The target was an HTH MarR-type domain-containing protein from Secundilactobacillus, with the sequence: MEQDQITTIRQFNREYVQLLGVLDRRVFDTELPFPEARILLMIFEQQSIRPIDVAAALSVDKGYVSRLIRQLEAKQFVKKVPSAQDGRSKLLQLTSAGVALAQQIDADSNAQITQLFDPLTVEDKKAALQAIKTLQQLLLK

The starting design was a 65-residue minibinder: MTVEELLDKAKEFMPSLVSAAEKQYYEEGDIDAAIALLKYAEKKSQGEAKSFFKELIEKLEKEKQ

Predicted starting complex, target first:
């Protein structure tokens, strides 16, 4: 790749991340730290999941995941339940409060996306979505 | 102040968290979930907002008993 292309990509990465506010930022007034929110939403989507599968999905070590899970348990958003497949292992599930928080974060995130893209014309929204799909296909398999 | 009045006031400080707690309290009938959400809001609050959340939590805990 040419240097000007690398510079362009690096500038996009910096600016777009700032625009979305997704790294190490609390989402709206929920103020849940971003790493905890990622785990909460993953458990919400999967309904139940092993801690090792969380670590694998996020490409982080198990000790880091364990600390984040303890934070979520202390906040009463996550619980551990026995696995039906292996009674000695534990599955992560959301409490009722955790589900309510995940649903609110999801709704707030949808509102954020709507607000960011609302000023665009229909044609520009379509172009932006196609560019995102292209990046997903090429880089985020 | 009533629970309703406290919830309305608390929304001025933390609309999303309080809206989630309000849904659990009124729509789902899950007072424990509502309290957990409000305790998280209280822990993150300072000053007068913290006092509102403490009073709201206290009232809900009494109702639960």
């Amino acid at each position: 790749m040419e240097q000007d292309q690398i510079t362009t990509i690096r500038q996009f990465n910096r600016e777009y991340v700032q625009l979305l506010g997704v790294l190490d930022r609390r989402v709206f007034d929920t103020e849940l730290p971003f790493p905890e929110a990622r785990i909460l939403l993953m458990i919400f989507e999967q309904q139940s999941i092993r801690p090792i599968d969380v670590a694998a999905a996020l490409s982080v070590d198990k000790g880091y995941v364990s600390r984040l899970i303890r934070q979520l348990e202390a906040k009463q958003f996550v619980k551990k339940v026995p696995s039906a497949q292996d009674g000695r292992s534990k599955l992560l599930q959301l409490t009722s409060a955790g589900v309510a928080l995940a649903q609110q974060i999801d709704a707030d995130s949808n509102a954020q996306i709507t607000q960011l893209f609302d000023p665009l014309t229909v044609e520009d929204k379509k172009a932006a979505l196609q560019a995102i799909k292209t990046l997903q296909q090429l880089l985020l398999k | 102040m009533t629970v309703e009045e406290l919830l309305d006031k608390a929304k001025e400080f933390m609309p999303s968290l309080v809206s989630a707690a309000e849904k659990q309290y009124y729509e789902e009938g899950d007072i424990d979930a509502a309290i957990a959400l409000l305790k998280y809001a209280e822990k993150k609050s300072q000053g007068e907002a913290k006092s509102f959340f403490k009073e709201l939590i206290e009232k809900l805990e009494k109702e639960k008993q």

The site combined a target loop, Asp29 to Leu32, a helical stretch from Ser96 to Asp108, and a patch around Lys75 and Phe77. On the binder's second helix, Pro15 and Leu17 lay against target Asp29 and Thr30 respectively, Ser16 hydrogen-bonded to target Asp29 and Asp108, and Ala20 and Gln24 met the target helix around Ala100. Binder Asp30, in the following loop, hydrogen-bonded to target Ser96. From the binder's third helix, Ala33 and Leu37 covered target Ala97, Leu37 and Tyr40 shared target Phe77, and Tyr40 and Lys44 hydrogen-bonded to the backbone of the target loop. All structures and binding outcomes here were predicted by computer, not measured.

Trial 1, Ser16Thr/Leu37Ile, left predicted affinity essentially unchanged. Binder Thr16 kept the serine's hydrogen bonds, added one from its backbone to target Asp29, and touched target Thr30 and Gln104. Binder Ile37 still met target Ala97 but, branching closer to the backbone than leucine, no longer reached Phe77. The starting design remained the parent sequence, the best so far and the basis for the next trial.

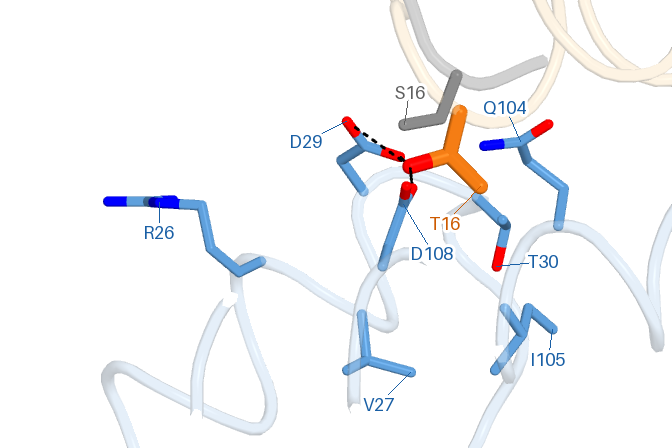
Ser16Thr beside target Asp29, Thr30, Gln104 and Asp108, with the old side chain in gray, the new one in orange and target residues in blue. Here and below, any dashes link polar atoms that lie close in one sampled model; the description keeps to bonds found in a majority of the models.

In trial 2, Pro15Glu/Leu37Lys was predicted to diminish binding severely, and no reliable complex emerged. Binder Pro15 had rested on target Asp29, where a glutamate would bring like charges together. Binder Leu37 had lain on target Phe77 and Ala97, a nonpolar surface offering little compensation for burying a lysine. Either substitution could have caused the loss.

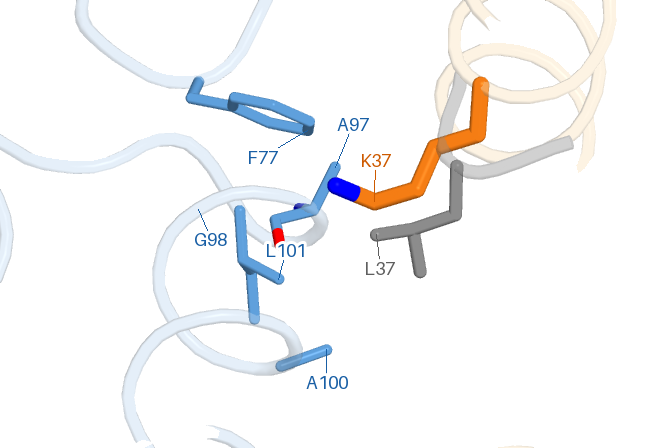
Leu37Lys laid onto the parent's pose, near target Phe77, Ala97 and Leu101.

Ala20Lys/Gln24Leu, in trial 3, scored far below the parent sequence, and its position on the target was uncertain. The methyl group of binder Ala20 had fitted against target Ala100 and Gln104, probably leaving too little room for lysine. The effect of replacing binder Gln24, also in contact with target Ala100, could not be separated from this.

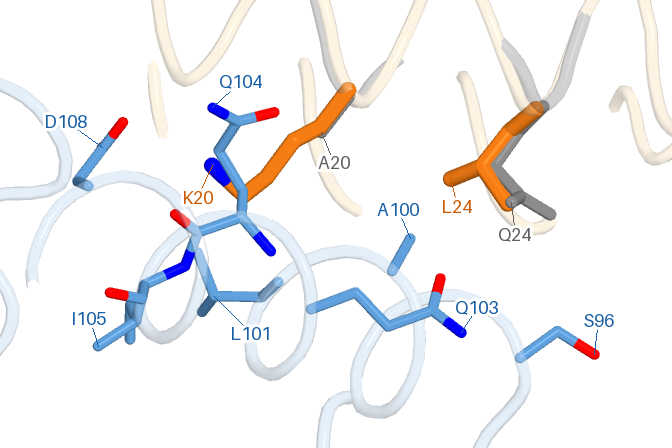
Ala20Lys/Gln24Leu superimposed on the parent's pose, opposite target Ser96, Ala100 and Gln104.

Trial 4 made Ser16Thr alone, and predicted affinity held about level. Threonine retains serine's hydroxyl and adds a methyl group. Here it gained packing against target Thr30 and Gln104 and kept the hydrogen bond to Asp108, but lost the one to Asp29. The position seemed to accept either small hydroxyl side chain, and the substitution was not retained.

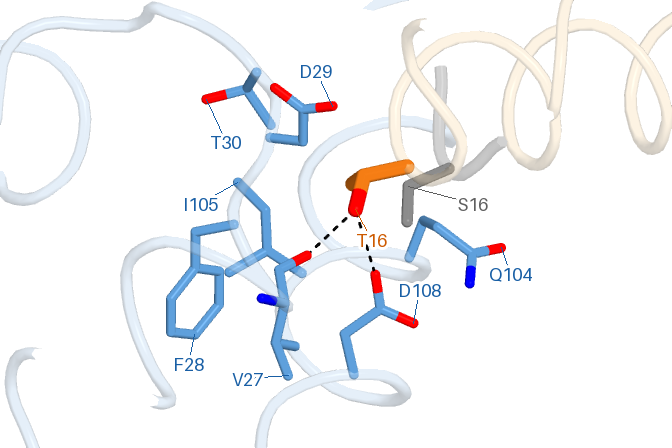
Ser16Thr among target Asp29, Thr30, Gln104 and Asp108.

With Ala36Tyr in trial 5, predicted affinity fell steeply. Binder Ala36 had only grazed target Gln76 and Ala97, and the tyrosine variant could not be placed with confidence. Whatever space lay beyond the alanine was presumably too small, or of an unsuitable shape, for a rigid aromatic ring.

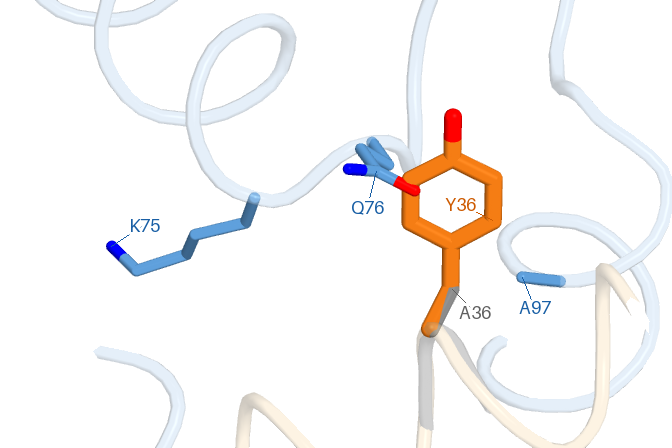
Ala36Tyr laid onto the parent's pose, beside target Lys75, Gln76 and Ala97.

Trial 6, Ser16Thr/Ser19Thr, was predicted to boost binding. Binder Ser19 had scarcely reached target Gln104, whereas Thr19 packed against it, and binder Lys23 gained a hydrogen bond to the same glutamine. Binder Thr16 kept the bonds to target Asp29 and Asp108, touched Thr30 and Gln104, and added hydrogen bonds to the backbone of target Val27 and from its own backbone to Asp29. Since Ser16Thr alone had been neutral, the gain pointed to Ser19Thr, at least in the presence of Thr16. The added methyl groups may have helped enclose the target glutamine. This variant became the parent sequence.

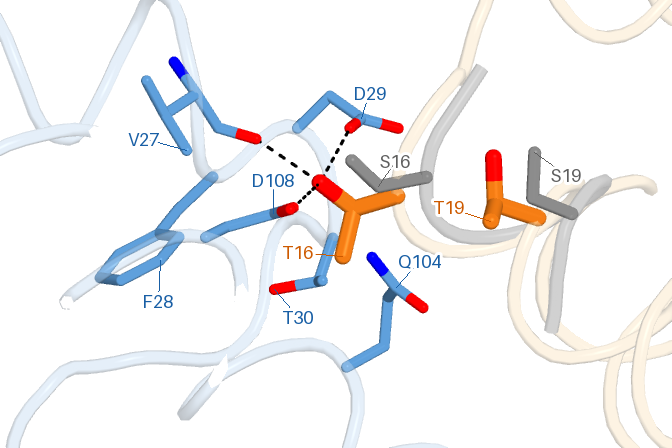
Ser16Thr/Ser19Thr with target Val27, Asp29, Thr30, Gln104 and Asp108.

The Leu17Tyr variant of trial 7 was predicted to bind far more weakly than the new parent sequence, and it gave no dependable structure of the complex. Binder Leu17 had nestled against target Thr30 and Leu101, where the loop met the helix. A longer, flatter side chain with a polar tip probably fitted that junction poorly.

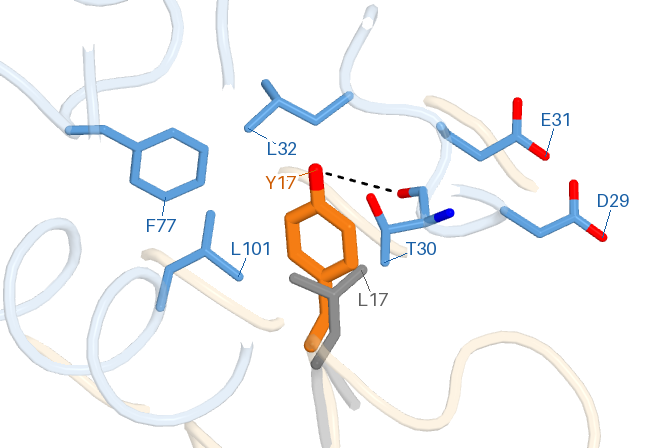
Leu17Tyr near target Thr30, Leu32, Phe77 and Leu101.

In trial 8, Leu37Glu sharply lowered predicted affinity and left the binding mode unresolved. This single substitution showed the sensitivity of binder position 37, where leucine had covered target Phe77 and Ala97. A carboxylate there would likely have to shed water without finding a charged partner in return.

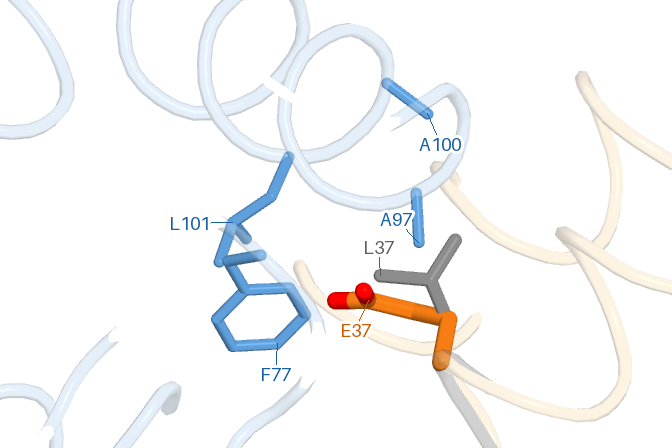
Leu37Glu overlaid on the parent's pose, facing target Phe77, Ala97, Ala100 and Leu101.

Trial 9 introduced Pro15Tyr/Ala20Phe, which scored far below the parent sequence. No credible arrangement of the two proteins was found. Both substitutions put aromatic rings where compact binder residues had met the target, Pro15 at target Asp29 and Ala20 at target Ala100 and Gln104. Crowding was a plausible cause, although neither ring was tested alone.

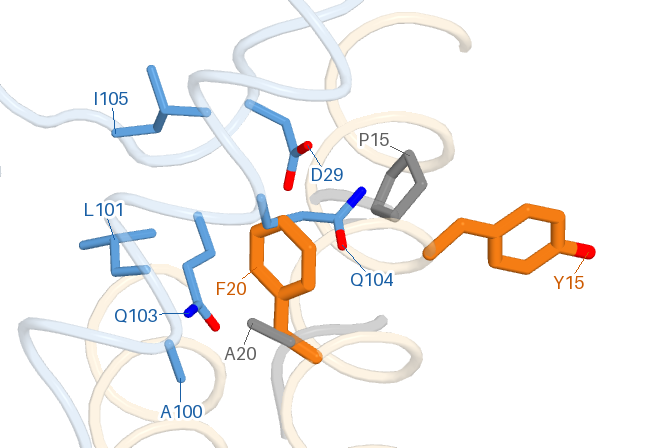
Pro15Tyr/Ala20Phe laid onto the parent's pose, with target Asp29, Ala100 and Gln104.

Predicted affinity fell a long way with Met14Gln/Leu17Ser in trial 10. Binder Gln14, like the methionine before it, only brushed the target loop. Binder Ser17 exchanged the leucine's packing on target Thr30 and Leu101 for hydrogen bonds to target Glu31, while binder Thr16 lost its bonds to target Asp29. The new polar contacts apparently did not repay those losses, though a contribution from Met14Gln could not be excluded.

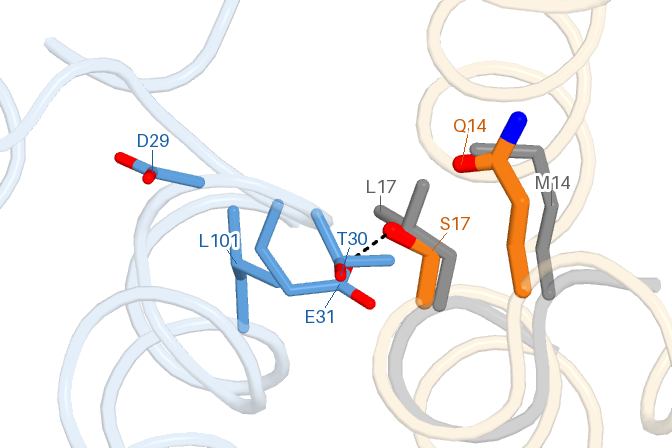
Met14Gln/Leu17Ser alongside target Asp29, Thr30, Glu31 and Leu101.

Ala20Ser, in trial 11, was predicted to diminish binding greatly. Binder Ser20 still touched target Ala100 but lost the alanine's contact with target Gln104, and its hydroxyl made no hydrogen bond across the interface. So large an effect from one oxygen atom suggested a close-fitting position, intolerant of extra bulk or of an unpaired polar group.

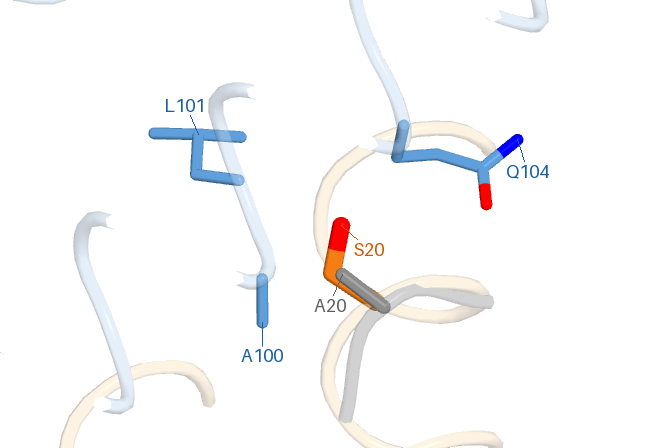
Ala20Ser against target Ala100, Leu101 and Gln104.

In trial 12, Gln24Ala scored far below the parent sequence and yielded no trustworthy complex. Binder Gln24 had lain against target Ala100, which an alanine may have been too short to reach. That modest contact did not readily explain the size of the loss.

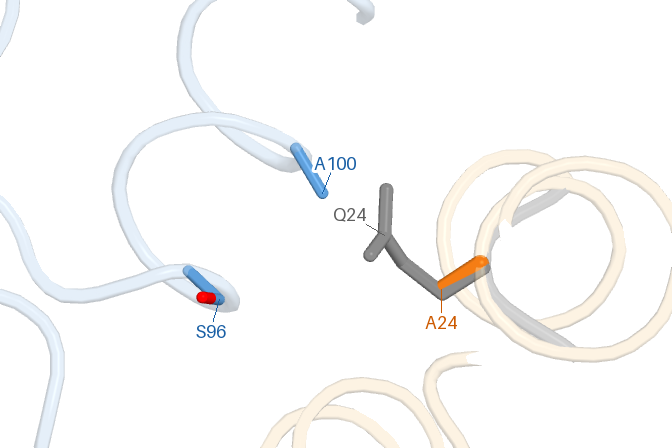
Gln24Ala superimposed on the parent's pose, near target Ser96 and Ala100.

Trial 13, Met14Arg/Pro15Ala, was predicted to bind about as tightly as the parent sequence. Where methionine had made only glancing contact, binder Arg14 formed a salt bridge with target Glu31 and a hydrogen bond to the backbone of target Asp29. Binder Ala15 replaced the proline's packing on that aspartate with a backbone hydrogen bond. Polar contacts at an interface's edge compete with water, which may explain why they brought no net gain. Neither substitution was kept.

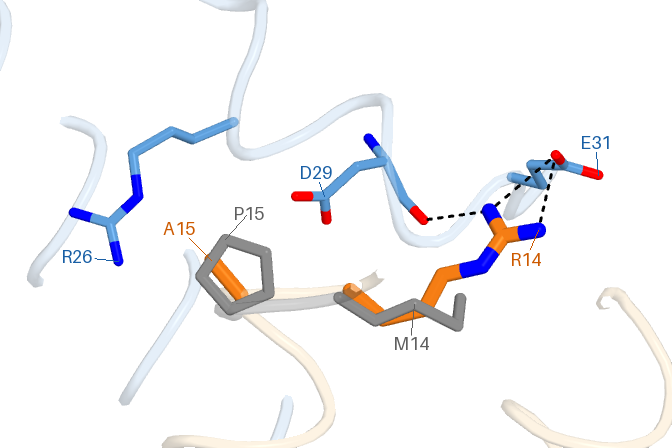
Met14Arg/Pro15Ala beside target Arg26, Asp29 and Glu31.

With Leu37Asn in trial 14, predicted affinity dropped heavily, and the binder had no well-defined placement. Asparagine is close to leucine in size and carries no charge, so the result suggested that polarity alone was enough to spoil the contact with target Phe77 and Ala97. Its weaker tendency to form helices may also have counted.

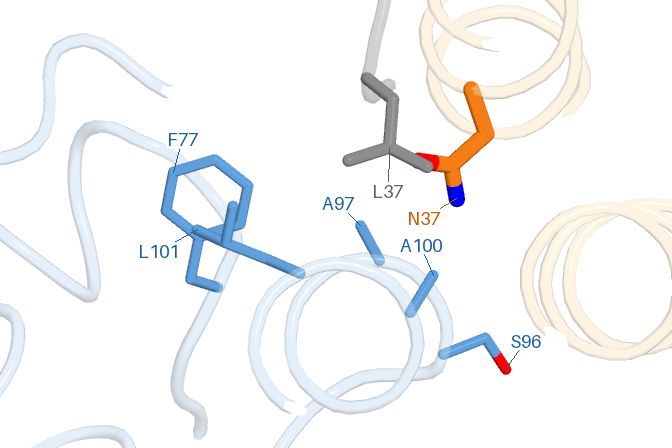
Leu37Asn facing target Phe77, Ala97 and Leu101.

The Ala36Val variant of trial 15 was predicted to bind more tightly. Binder Val36 packed against target Gln76 and Ala97, which alanine had hardly reached. Set beside the loss with tyrosine, this implied a shallow gap that two extra methyl groups could fill without pushing the proteins apart. Val36 joined Thr16 and Thr19 in the parent sequence.

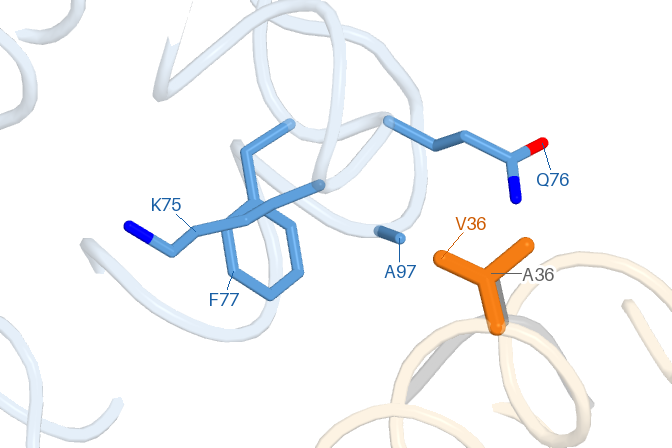
Ala36Val with target Lys75, Gln76, Phe77 and Ala97.

In trial 16, Gln24Val/Leu37Pro was predicted to weaken binding substantially. Binder Val24 made only marginal contact with target Ser96 and Ala100, and binder Pro37 kept target Phe77 but lost Ala97. Elsewhere, binder Ala20 shifted from target Gln104 to Leu101, and the hydrogen bonds from binder Lys23 to target Gln104 and from binder Asp30 to target Ser96 disappeared. Proline lacks the amide hydrogen needed within a helix and may have disturbed the fit, as may the shorter side chain at position 24.

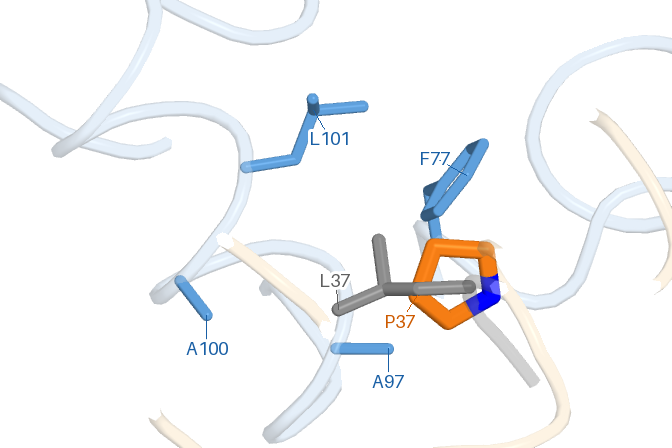
Leu37Pro near target Phe77, Ala97, Ala100 and Leu101.

Met14Leu/Leu37Met, in trial 17, scored far below the parent sequence, with no convincing bound structure. In the parent, binder Met14 had rested on target Asp29, and binder Leu37 on target Phe77 and Ala97. Both substitutions preserved nonpolar character, so the contacts offered no clear explanation. Leucine's branched shape may have mattered at position 37, but that substitution was not isolated.

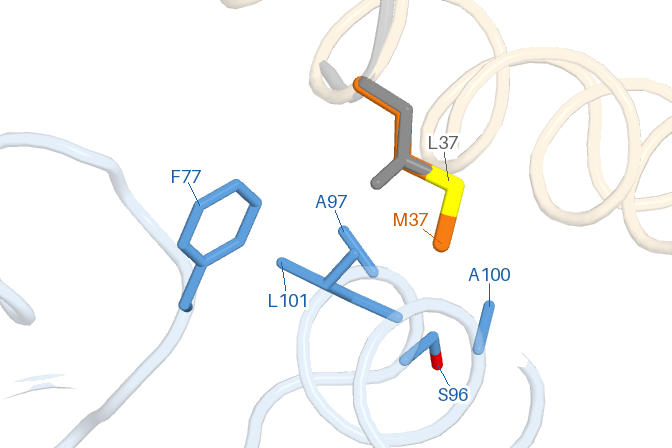
Leu37Met laid onto the parent's pose, opposite target Phe77, Ala97 and Leu101.

Trial 18 made Leu17Glu/Tyr40Ile, and predicted affinity fell drastically, leaving the complex undefined. Binder Tyr40 had hydrogen-bonded to the backbone of target Thr30, Glu31 and Leu32 while lying against Lys75 and Phe77, a double role that isoleucine could not fill. At binder position 17, glutamate replaced a nonpolar contact with target Thr30 and brought negative charge toward an already acidic loop. Either could have accounted for the fall.

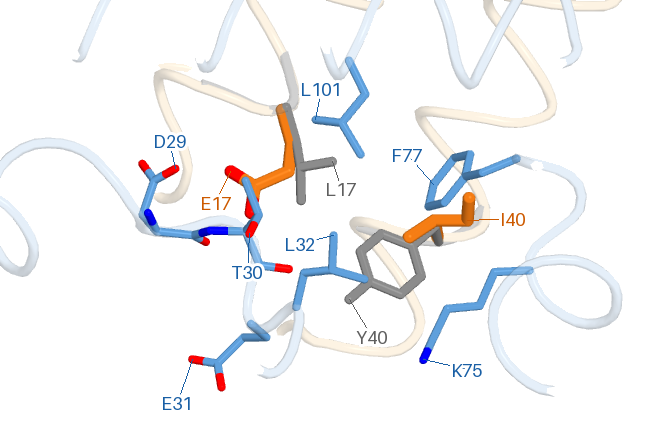
Leu17Glu/Tyr40Ile overlaid on the parent's pose, among target Asp29, Thr30, Glu31, Leu32, Lys75 and Phe77.

The best design overall came from trial 15 and carried Ser16Thr/Ser19Thr/Ala36Val. Its interface was modelled with confidence, and it was predicted to bind far more tightly than the starting design. Its sequence was: MTVEELLDKAKEFMPTLVTAAEKQYYEEGDIDAAIVLLKYAEKKSQGEAKSFFKELIEKLEKEKQ

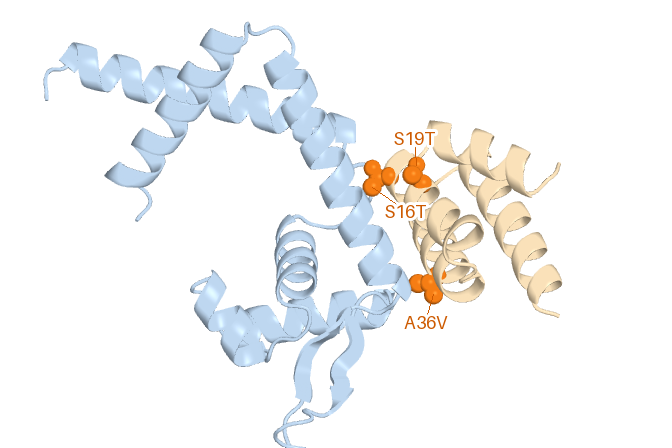
The whole final complex, with the target in pale blue, the binder in pale orange and the side chains of Ser16Thr/Ser19Thr/Ala36Val as orange spheres.

The predictions favored a binder that kept its close nonpolar contacts and added a little bulk where it fell just short of the target. On the binder's second helix, that meant a small hydroxyl side chain at 16 for target Asp29 and Asp108, leucine at 17 against target Thr30, and alanine at 20 and glutamine at 24 over target Ala100. Threonine at 19, accompanied by binder Thr16 and Lys23, engaged target Gln104. On the third helix, they favored valine at 36 for target Gln76 and Ala97, and leucine at 37 for target Phe77 and Ala97. Binder Tyr40 linked the target loop to target Phe77, although its contribution was never tested alone.

The predictions disfavored polar or charged residues at binder position 37, tyrosine at 17 or 36, alanine at 24, and even serine at 20. Variants with larger residues at 20, or with serine or glutamate at 17, also fared poorly, always alongside a second substitution. Extra polar contacts from binder positions 14 and 15 to the acidic loop were tolerated but brought no predicted gain.